# Mutations in a minibinder designed against ribosomal protein uL29

The target is large ribosomal subunit protein uL29 from Chlamydiota.

Target sequence: MVKLSEIRDQSEDQLEFRLTEIDREYFDLVNELKISHKLEKPHFLKSLKKEKAQILTILTERKRQSKS

Starting binder sequence: SDRLRLVTIASNARILAADLAGEPGVSRRQRRELRRLRRRARRLRRNYRGLSDEEIFREVESILRAIARVAPDARRIVEILLRRAERAWRRIQQ

This is the structural model for those sequences.
Amino acid sequence: MVKLSEIRDQSEDQLEFRLTEIDREYFDLVNELKISHKLEKPHFLKSLKKEKAQILTILTERKRQSKS
Amino acid sequence: SDRLRLVTIASNARILAADLAGEPGVSRRQRRELRRLRRRARRLRRNYRGLSDEEIFREVESILRAIARVAPDARRIVEILLRRAERAWRRIQQ
């Protein structure tokens, strides 16, 4: 499980770059595993999607804090 | 940037190690080693600014290879991540 605090210690540049890479990495992994018919460690794919959601939450929080 | 791409692959390694450490049936020794590898990946991600691009690549490679040694059933995922790290390193060298 990825801890939210470990994501918060990253800069916005790191987080935004990670967002663009997660989508690419997710689709590439799904395609590789589908071609081989070996679905190794499906929790890893779910963990990537969870990280994406956590990053979006943190970026939204930072936008709200900058408005106040 | 290809430097940041190497760093984000370390985030993949950290997530993979954490997931593997939490699986039922993993031995106490395997869990300990996977948690150590998770911490190595986290340190790299946090502290990469003081490292050269080659040092970043070598640490990412080392962590990924160690994950596959400790947890052979994740070997294919590790191979995919290693190929991406190698591709990024080759682009840096151009």

All structures and outcomes described here are model-based predictions, and none has been checked by experiment.

## Around target Gln14, Phe17 and Arg18

If p.Tyr48Ala is introduced into the binder, predicted binding stays about the same as for the reference (the best design so far, here the starting sequence). Tyr48, on the binder's second helix, only grazes target Gln14, as does alanine. Elsewhere, binder Ile77 gains contact with target Leu33. The aromatic ring apparently contributes little, and the reference is unchanged.

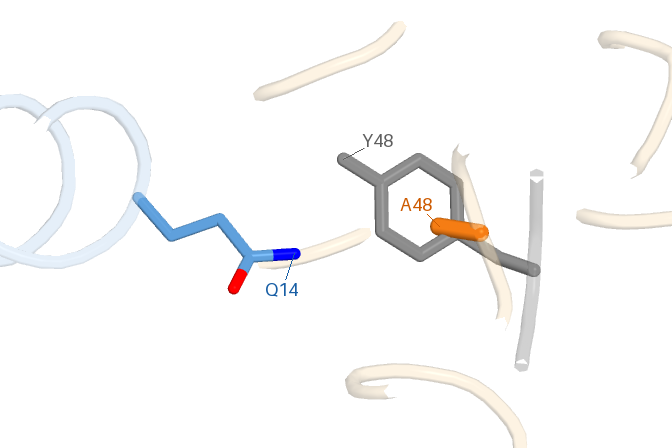
The p.Tyr48Ala site beside target Gln14, with the old side chain in gray, the new one in orange and target residues in blue. Dashes in these pictures mark polar contacts in a single prediction; the description keeps to bonds found in a majority of the models.

When p.Thr8Ser is tested, it comes out ahead of the reference in the predictions. Thr8, on the binder's first helix, rests against target Phe17 and Glu21 and hydrogen-bonds to target Arg18. Serine gives up Phe17, keeps the other contacts and adds a hydrogen bond to target Glu25. Removing the methyl group may leave the hydroxyl freer to reach these charged side chains. The mutation is carried forward.

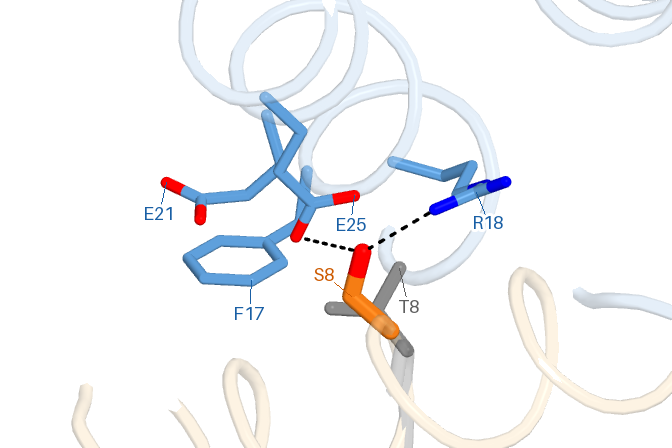
The p.Thr8Ser site with target Phe17, Arg18, Glu21 and Glu25.

Benchmarked against the new reference, the p.Leu4Ile variant ranks lower for predicted binding. Either side chain, near the start of the first helix, lies against target Phe17. Binder Arg84 gains contacts with target Arg24 and Asp28, but binder Asn12 loses its hydrogen bond to target Glu25. The β-branched isoleucine may shift how the helix sits, and Leu4 is retained.

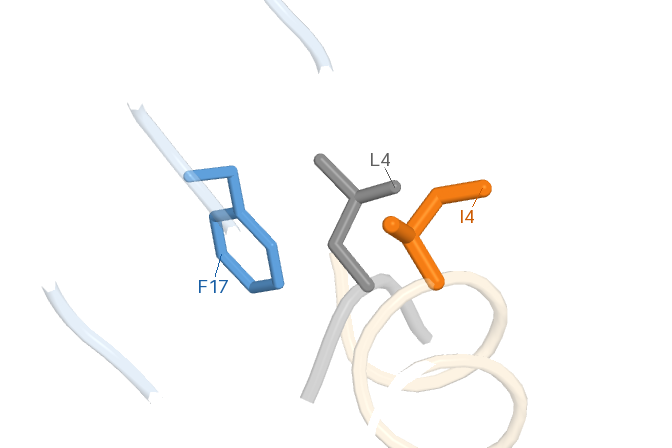
The p.Leu4Ile site with target Phe17.

## Around target Glu25, Met1 and Phe44

Once p.Asn12Ile is in the sequence, computed affinity is much lower. Asn12, on the first helix, hydrogen-bonds to target Arg18 and Glu25, whereas isoleucine offers only packing against target Glu25, Phe44 and Leu48. Binder Ser8 also loses its hydrogen bonds to Arg18. New salt bridges from binder Arg5 and Arg14 do not compensate, which suggests that the charged target pair needs a polar partner here. The mutation is discarded.

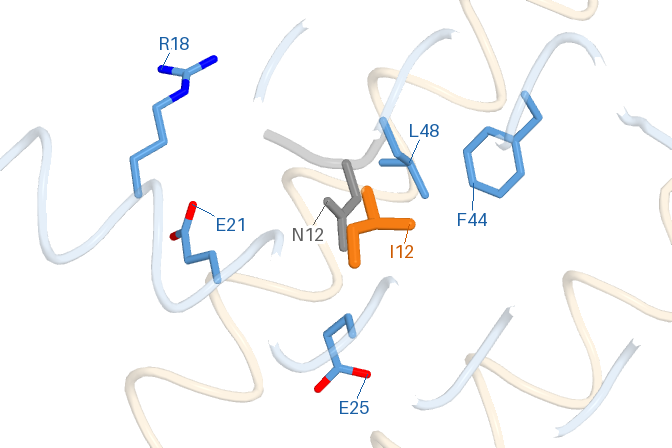
The p.Asn12Ile site with target Arg18, Glu25, Phe44 and Leu48.

If p.Ala18Gly is introduced, binding is expected to remain much as it is. Ala18, further along the binder's first helix, just brushes target Met1, and glycine makes no lasting contact with the target. Glycine generally destabilizes helices, but no clear cost appears at this peripheral site. The reference keeps alanine.

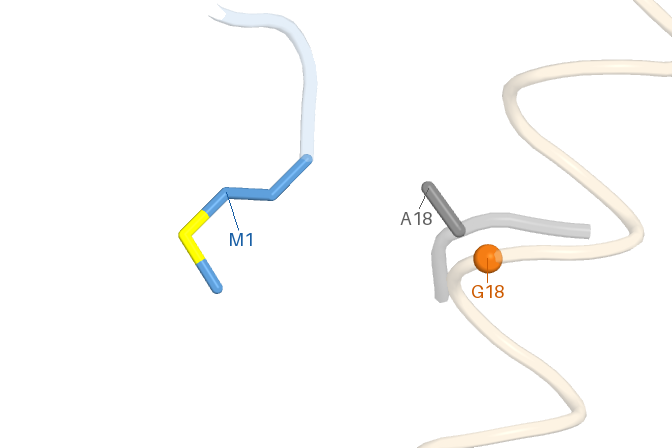
The p.Ala18Gly site with target Met1.

The p.Ile77Val variant comes out behind the reference when modelled. Ile77, on the binder's fourth helix, lies against target Glu40, Lys41 and Phe44, and the shorter valine no longer reaches Glu40. Binder Asp73 also loses its salt bridge and packing with Lys41, and binder Glu23 its packing there. The extra carbon of isoleucine probably helps hold this region together, and Ile77 stays.

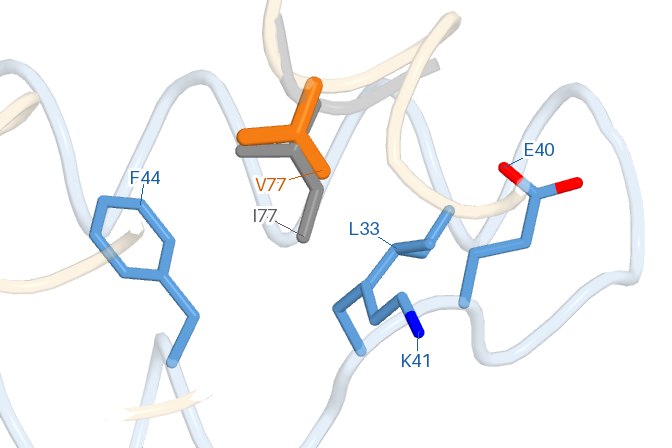
The p.Ile77Val site with target Leu33, Glu40, Lys41 and Phe44.

## Around target Glu51, Glu21 and Lys41

Set against the reference, the p.Ser11Arg variant ranks higher for predicted binding. Ser11, on the first helix, touches only target Arg18. Arginine keeps that contact, reaches target Val2, hydrogen-bonds to target Gln10 and forms a salt bridge with target Glu51. Elsewhere, binder Ile77 and Leu81 gain packing while binder Arg14, Ile15 and Arg42 lose some. The new polar contacts seem to outweigh having a positive charge so close to Arg18. Arg11 joins Ser8 in the reference.

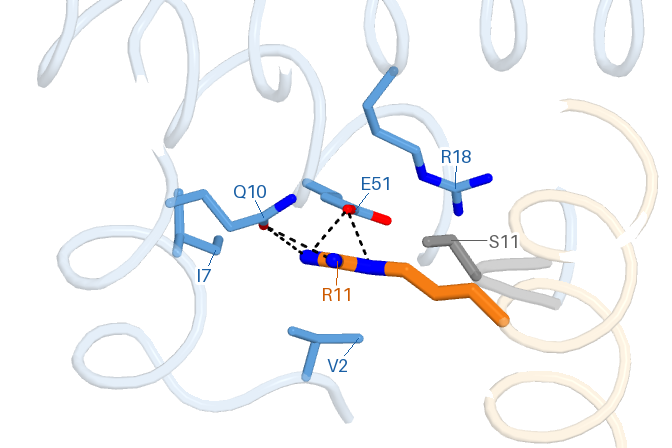
The p.Ser11Arg site with target Val2, Gln10, Arg18 and Glu51.

With p.Arg11Tyr in the sequence, predicted affinity is far lower. Tyrosine still touches target Val2 and Arg18 and hydrogen-bonds to target Gln10, but the salt bridge to target Glu51 gives way to packing and a hydrogen bond. Binder Leu81 also loses contact with target Glu25. A rigid, neutral ring appears to be a poor substitute for a flexible cation, even with similar partners. Arg11 is kept.

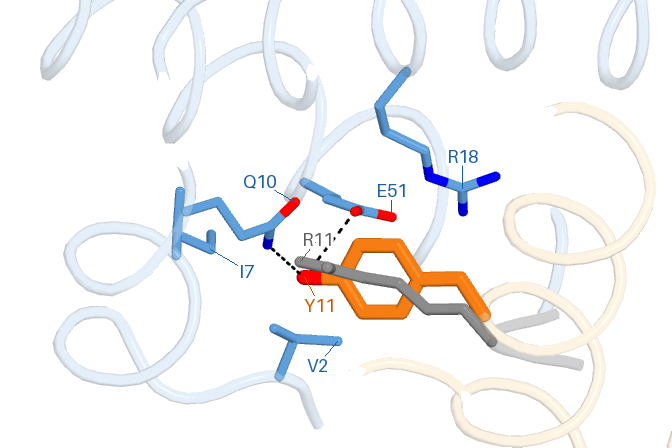
The p.Arg11Tyr site with target Val2, Gln10, Arg18 and Glu51.

If p.Arg5Trp is introduced, binding is predicted to weaken greatly. Arg5, early in the binder's first helix, lies along target Glu21 and forms a salt bridge with it. The variant cannot be placed on the target with confidence, so its contacts are unknown. Loss of the charge pair and the bulk of the indole are both plausible causes. The mutation is dropped.

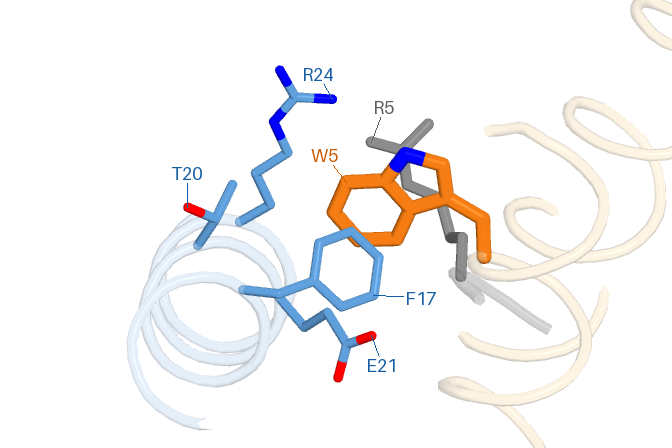
The p.Arg5Trp site with target Phe17, Thr20, Glu21 and Arg24.

When p.Glu23Arg is tested computationally, it falls behind the reference. Glu23, in the loop after the binder's first helix, touches target Lys41 and pairs with its charge. Arginine makes no persistent target contact, and binder Leu20 also loses its contact with Lys41. The charge reversal probably turns attraction into repulsion, and Glu23 remains.

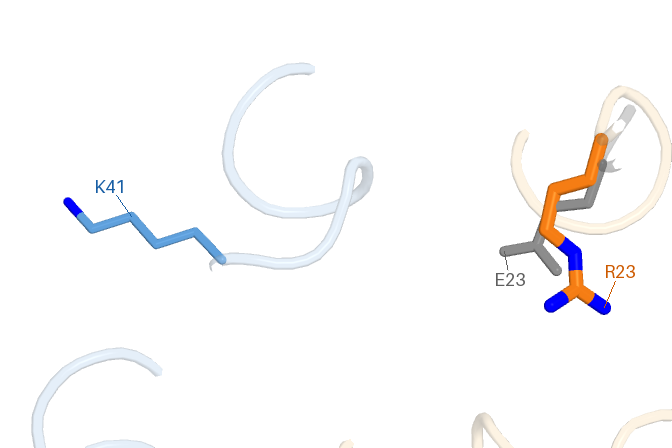
The p.Glu23Arg site with target Lys41.

Compared with the reference, the p.Arg11Trp variant ranks much lower for predicted binding. Tryptophan lies against target Val2, Arg18 and Glu51 and hydrogen-bonds to Glu51, but lacks arginine's salt bridge and its hydrogen bond to target Gln10. Binder Arg84 also loses a salt bridge to target Glu21. As with tyrosine, the result suggests that filling this space is not enough, and that charge or flexibility matters. Arg11 is again retained.

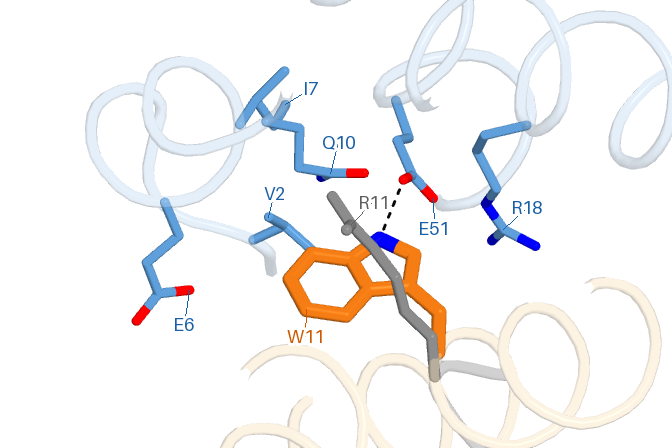
The p.Arg11Trp site with target Val2, Gln10, Arg18 and Glu51.

## Between target Arg18 and Glu25

Once p.Asn12Ser is in the sequence, predicted affinity is higher. Serine hydrogen-bonds to target Arg18 and Glu25, just as asparagine does, and binder Arg45 gains a hydrogen bond to target Gln10. The contacts at position 12 do not themselves explain the gain, although a compact hydroxyl may satisfy the same partners with less crowding. The reference now carries Ser8, Arg11 and Ser12.

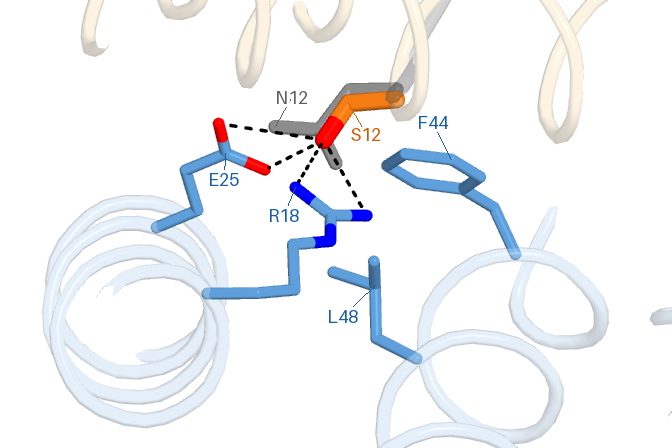
The p.Asn12Ser site with target Arg18, Glu25, Phe44 and Leu48.

If p.Ser12Thr is introduced, modelled binding stays about the same. Threonine preserves the hydrogen bonds to target Arg18 and Glu25 and adds packing against target Glu25 and Phe44. Binder Arg83 gains a salt bridge to target Glu32, while binder Leu81 and Arg84 lose contacts with Glu25. The site seems to accept a β-branched residue as long as the hydroxyl is present. Ser12 remains in the reference.

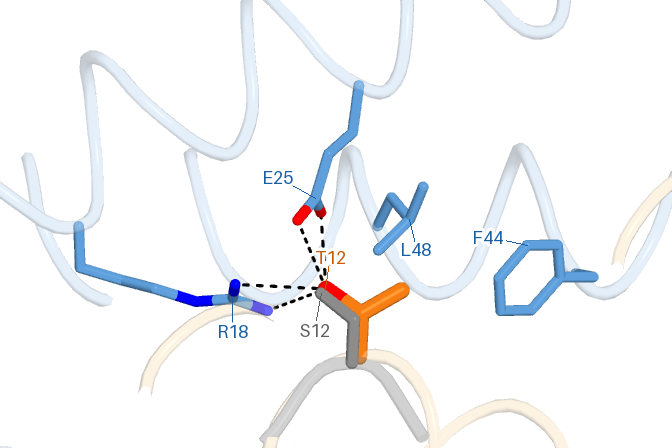
The p.Ser12Thr site with target Arg18, Glu25, Phe44 and Leu48.

The p.Ser12Phe variant comes out far behind the reference in the predictions. The ring presses against target Glu25 and Leu48 but cannot replace serine's hydrogen bonds. Binder Ser8 loses a hydrogen bond to target Arg18 and its packing against target Glu21, and gains elsewhere do not make up the difference. As with isoleucine, nonpolar bulk probably disrupts the polar network around Arg18. The mutation is not kept.

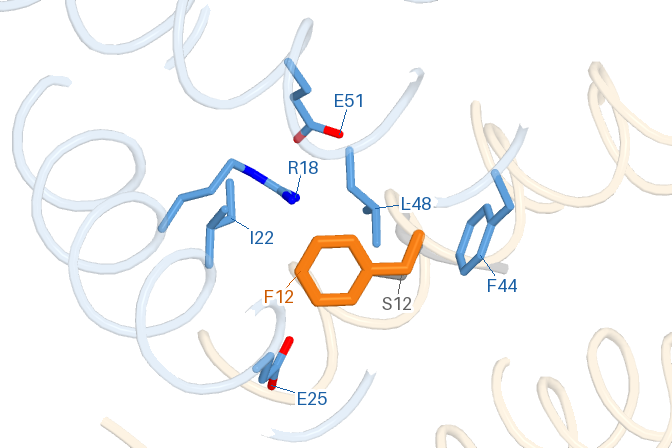
The p.Ser12Phe site with target Arg18, Glu25, Phe44 and Leu48.

## Target Phe44 and the surface along the binder's first helix

Benchmarked against the reference, the p.Leu16Ile variant ranks lower for computed binding. Both side chains rest on target Phe44, and the only other change is a new salt bridge from binder Arg83 to target Glu32. The contacts therefore leave the decline unexplained. Leucine's shape may fit the ring better, or its higher helix propensity may help. Leu16 stays.

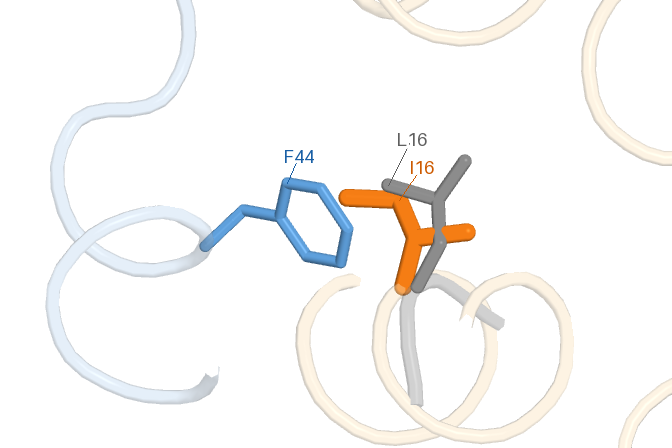
The p.Leu16Ile site with target Phe44.

With p.Ala18Tyr in place, predicted affinity is essentially unchanged. Tyrosine makes fuller contact with target Met1 than alanine does, while binder Arg45 loses its hydrogen bond to target Gln10 and binder Arg84 its salt bridge to target Glu25. Together with the glycine variant, this suggests that side-chain size matters little at binder position 18. Alanine is retained.

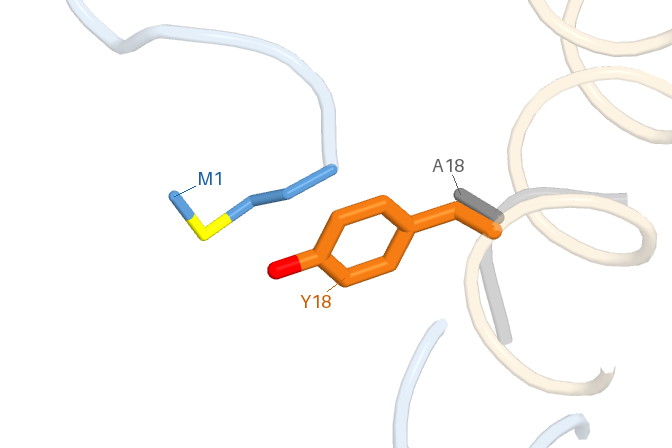
The p.Ala18Tyr site with target Met1.

If p.Leu16His is introduced, binding is expected to weaken sharply. Histidine keeps leucine's contact with target Phe44 and adds a hydrogen bond to target Glu25. Binder Asp19 and Leu20 now touch Phe44, but binder Ile15 no longer does, and binder Arg42 and Arg45 lose their polar links to target Glu6 and Gln10. A polar ring on this hydrophobic patch may reseat the binder at a cost greater than the new bond repays. The reference keeps Leu16.

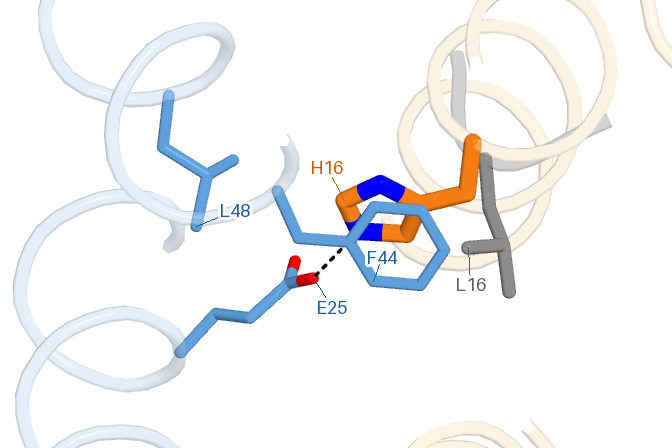
The p.Leu16His site with target Glu25, Phe44 and Leu48.

When p.Ile9Glu is modelled, it comes out far behind the reference. Ile9, on the first helix, makes only glancing contact with target Glu25. No reliable placement on the target emerges for the variant, so any explanation is tentative. A carboxylate near target Glu21 and Glu25 could be repelled, or the loss of isoleucine could disturb the binder's own packing. The mutation is discarded.

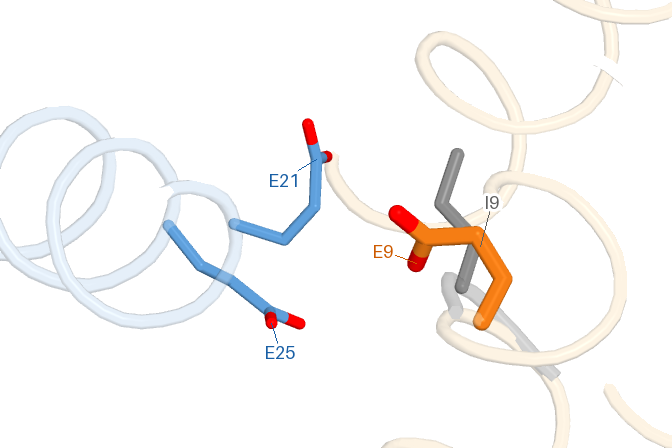
The p.Ile9Glu site with target Glu21 and Glu25.

## The interface as a whole

The best design overall is p.Thr8Ser + p.Ser11Arg + p.Asn12Ser. It ranks far above the starting binder for predicted binding, and its interface is modelled with confidence.

Final binder sequence: SDRLRLVSIARSARILAADLAGEPGVSRRQRRELRRLRRRARRLRRNYRGLSDEEIFREVESILRAIARVAPDARRIVEILLRRAERAWRRIQQ

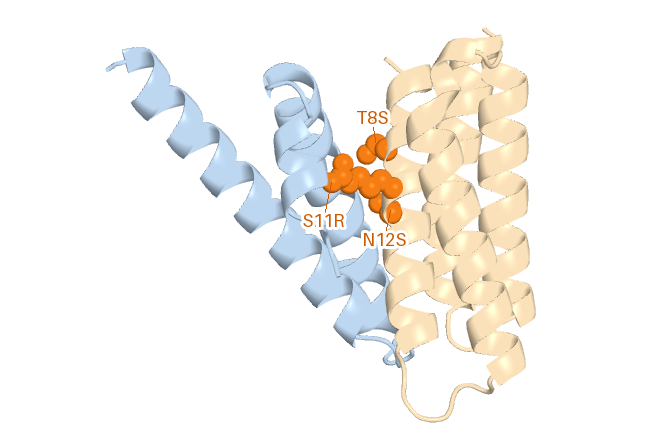
The whole final complex, with the target in pale blue, the binder in pale orange and the side chains that differ from the start as orange spheres.

The predictions favor a binder whose first helix presents small hydroxyl side chains to target Arg18 and Glu25: serine at position 8, and serine or threonine at position 12. Between these positions they favor arginine at 11, long enough to reach target Gln10 and pair with target Glu51. Nonpolar bulk at 12 and aromatic rings at 11 are strongly disfavored, even though they add packing.

On the hydrophobic patches, the predictions favor leucine at binder position 4 against target Phe17, and leucine at 16 and isoleucine at 77 against target Phe44. Even conservative replacements at these positions lower predicted binding, and histidine at 16 lowers it greatly.

Around these patches, the models favor complementary charges, with binder Arg5 facing target Glu21 and binder Glu23 facing target Lys41. Tryptophan at 5, arginine at 23 and glutamate at 9 are all disfavored. Further salt bridges link binder Arg14 and Arg42 to target Glu6, binder Asp73 to target Lys41, and binder Arg76 and Arg84 to the acidic stretch from target Glu21 to Glu32, although none of these binder residues is mutated here. Binder positions 18 and 48, at the edge of the interface, tolerate the substitutions tried but show no predicted gain from them.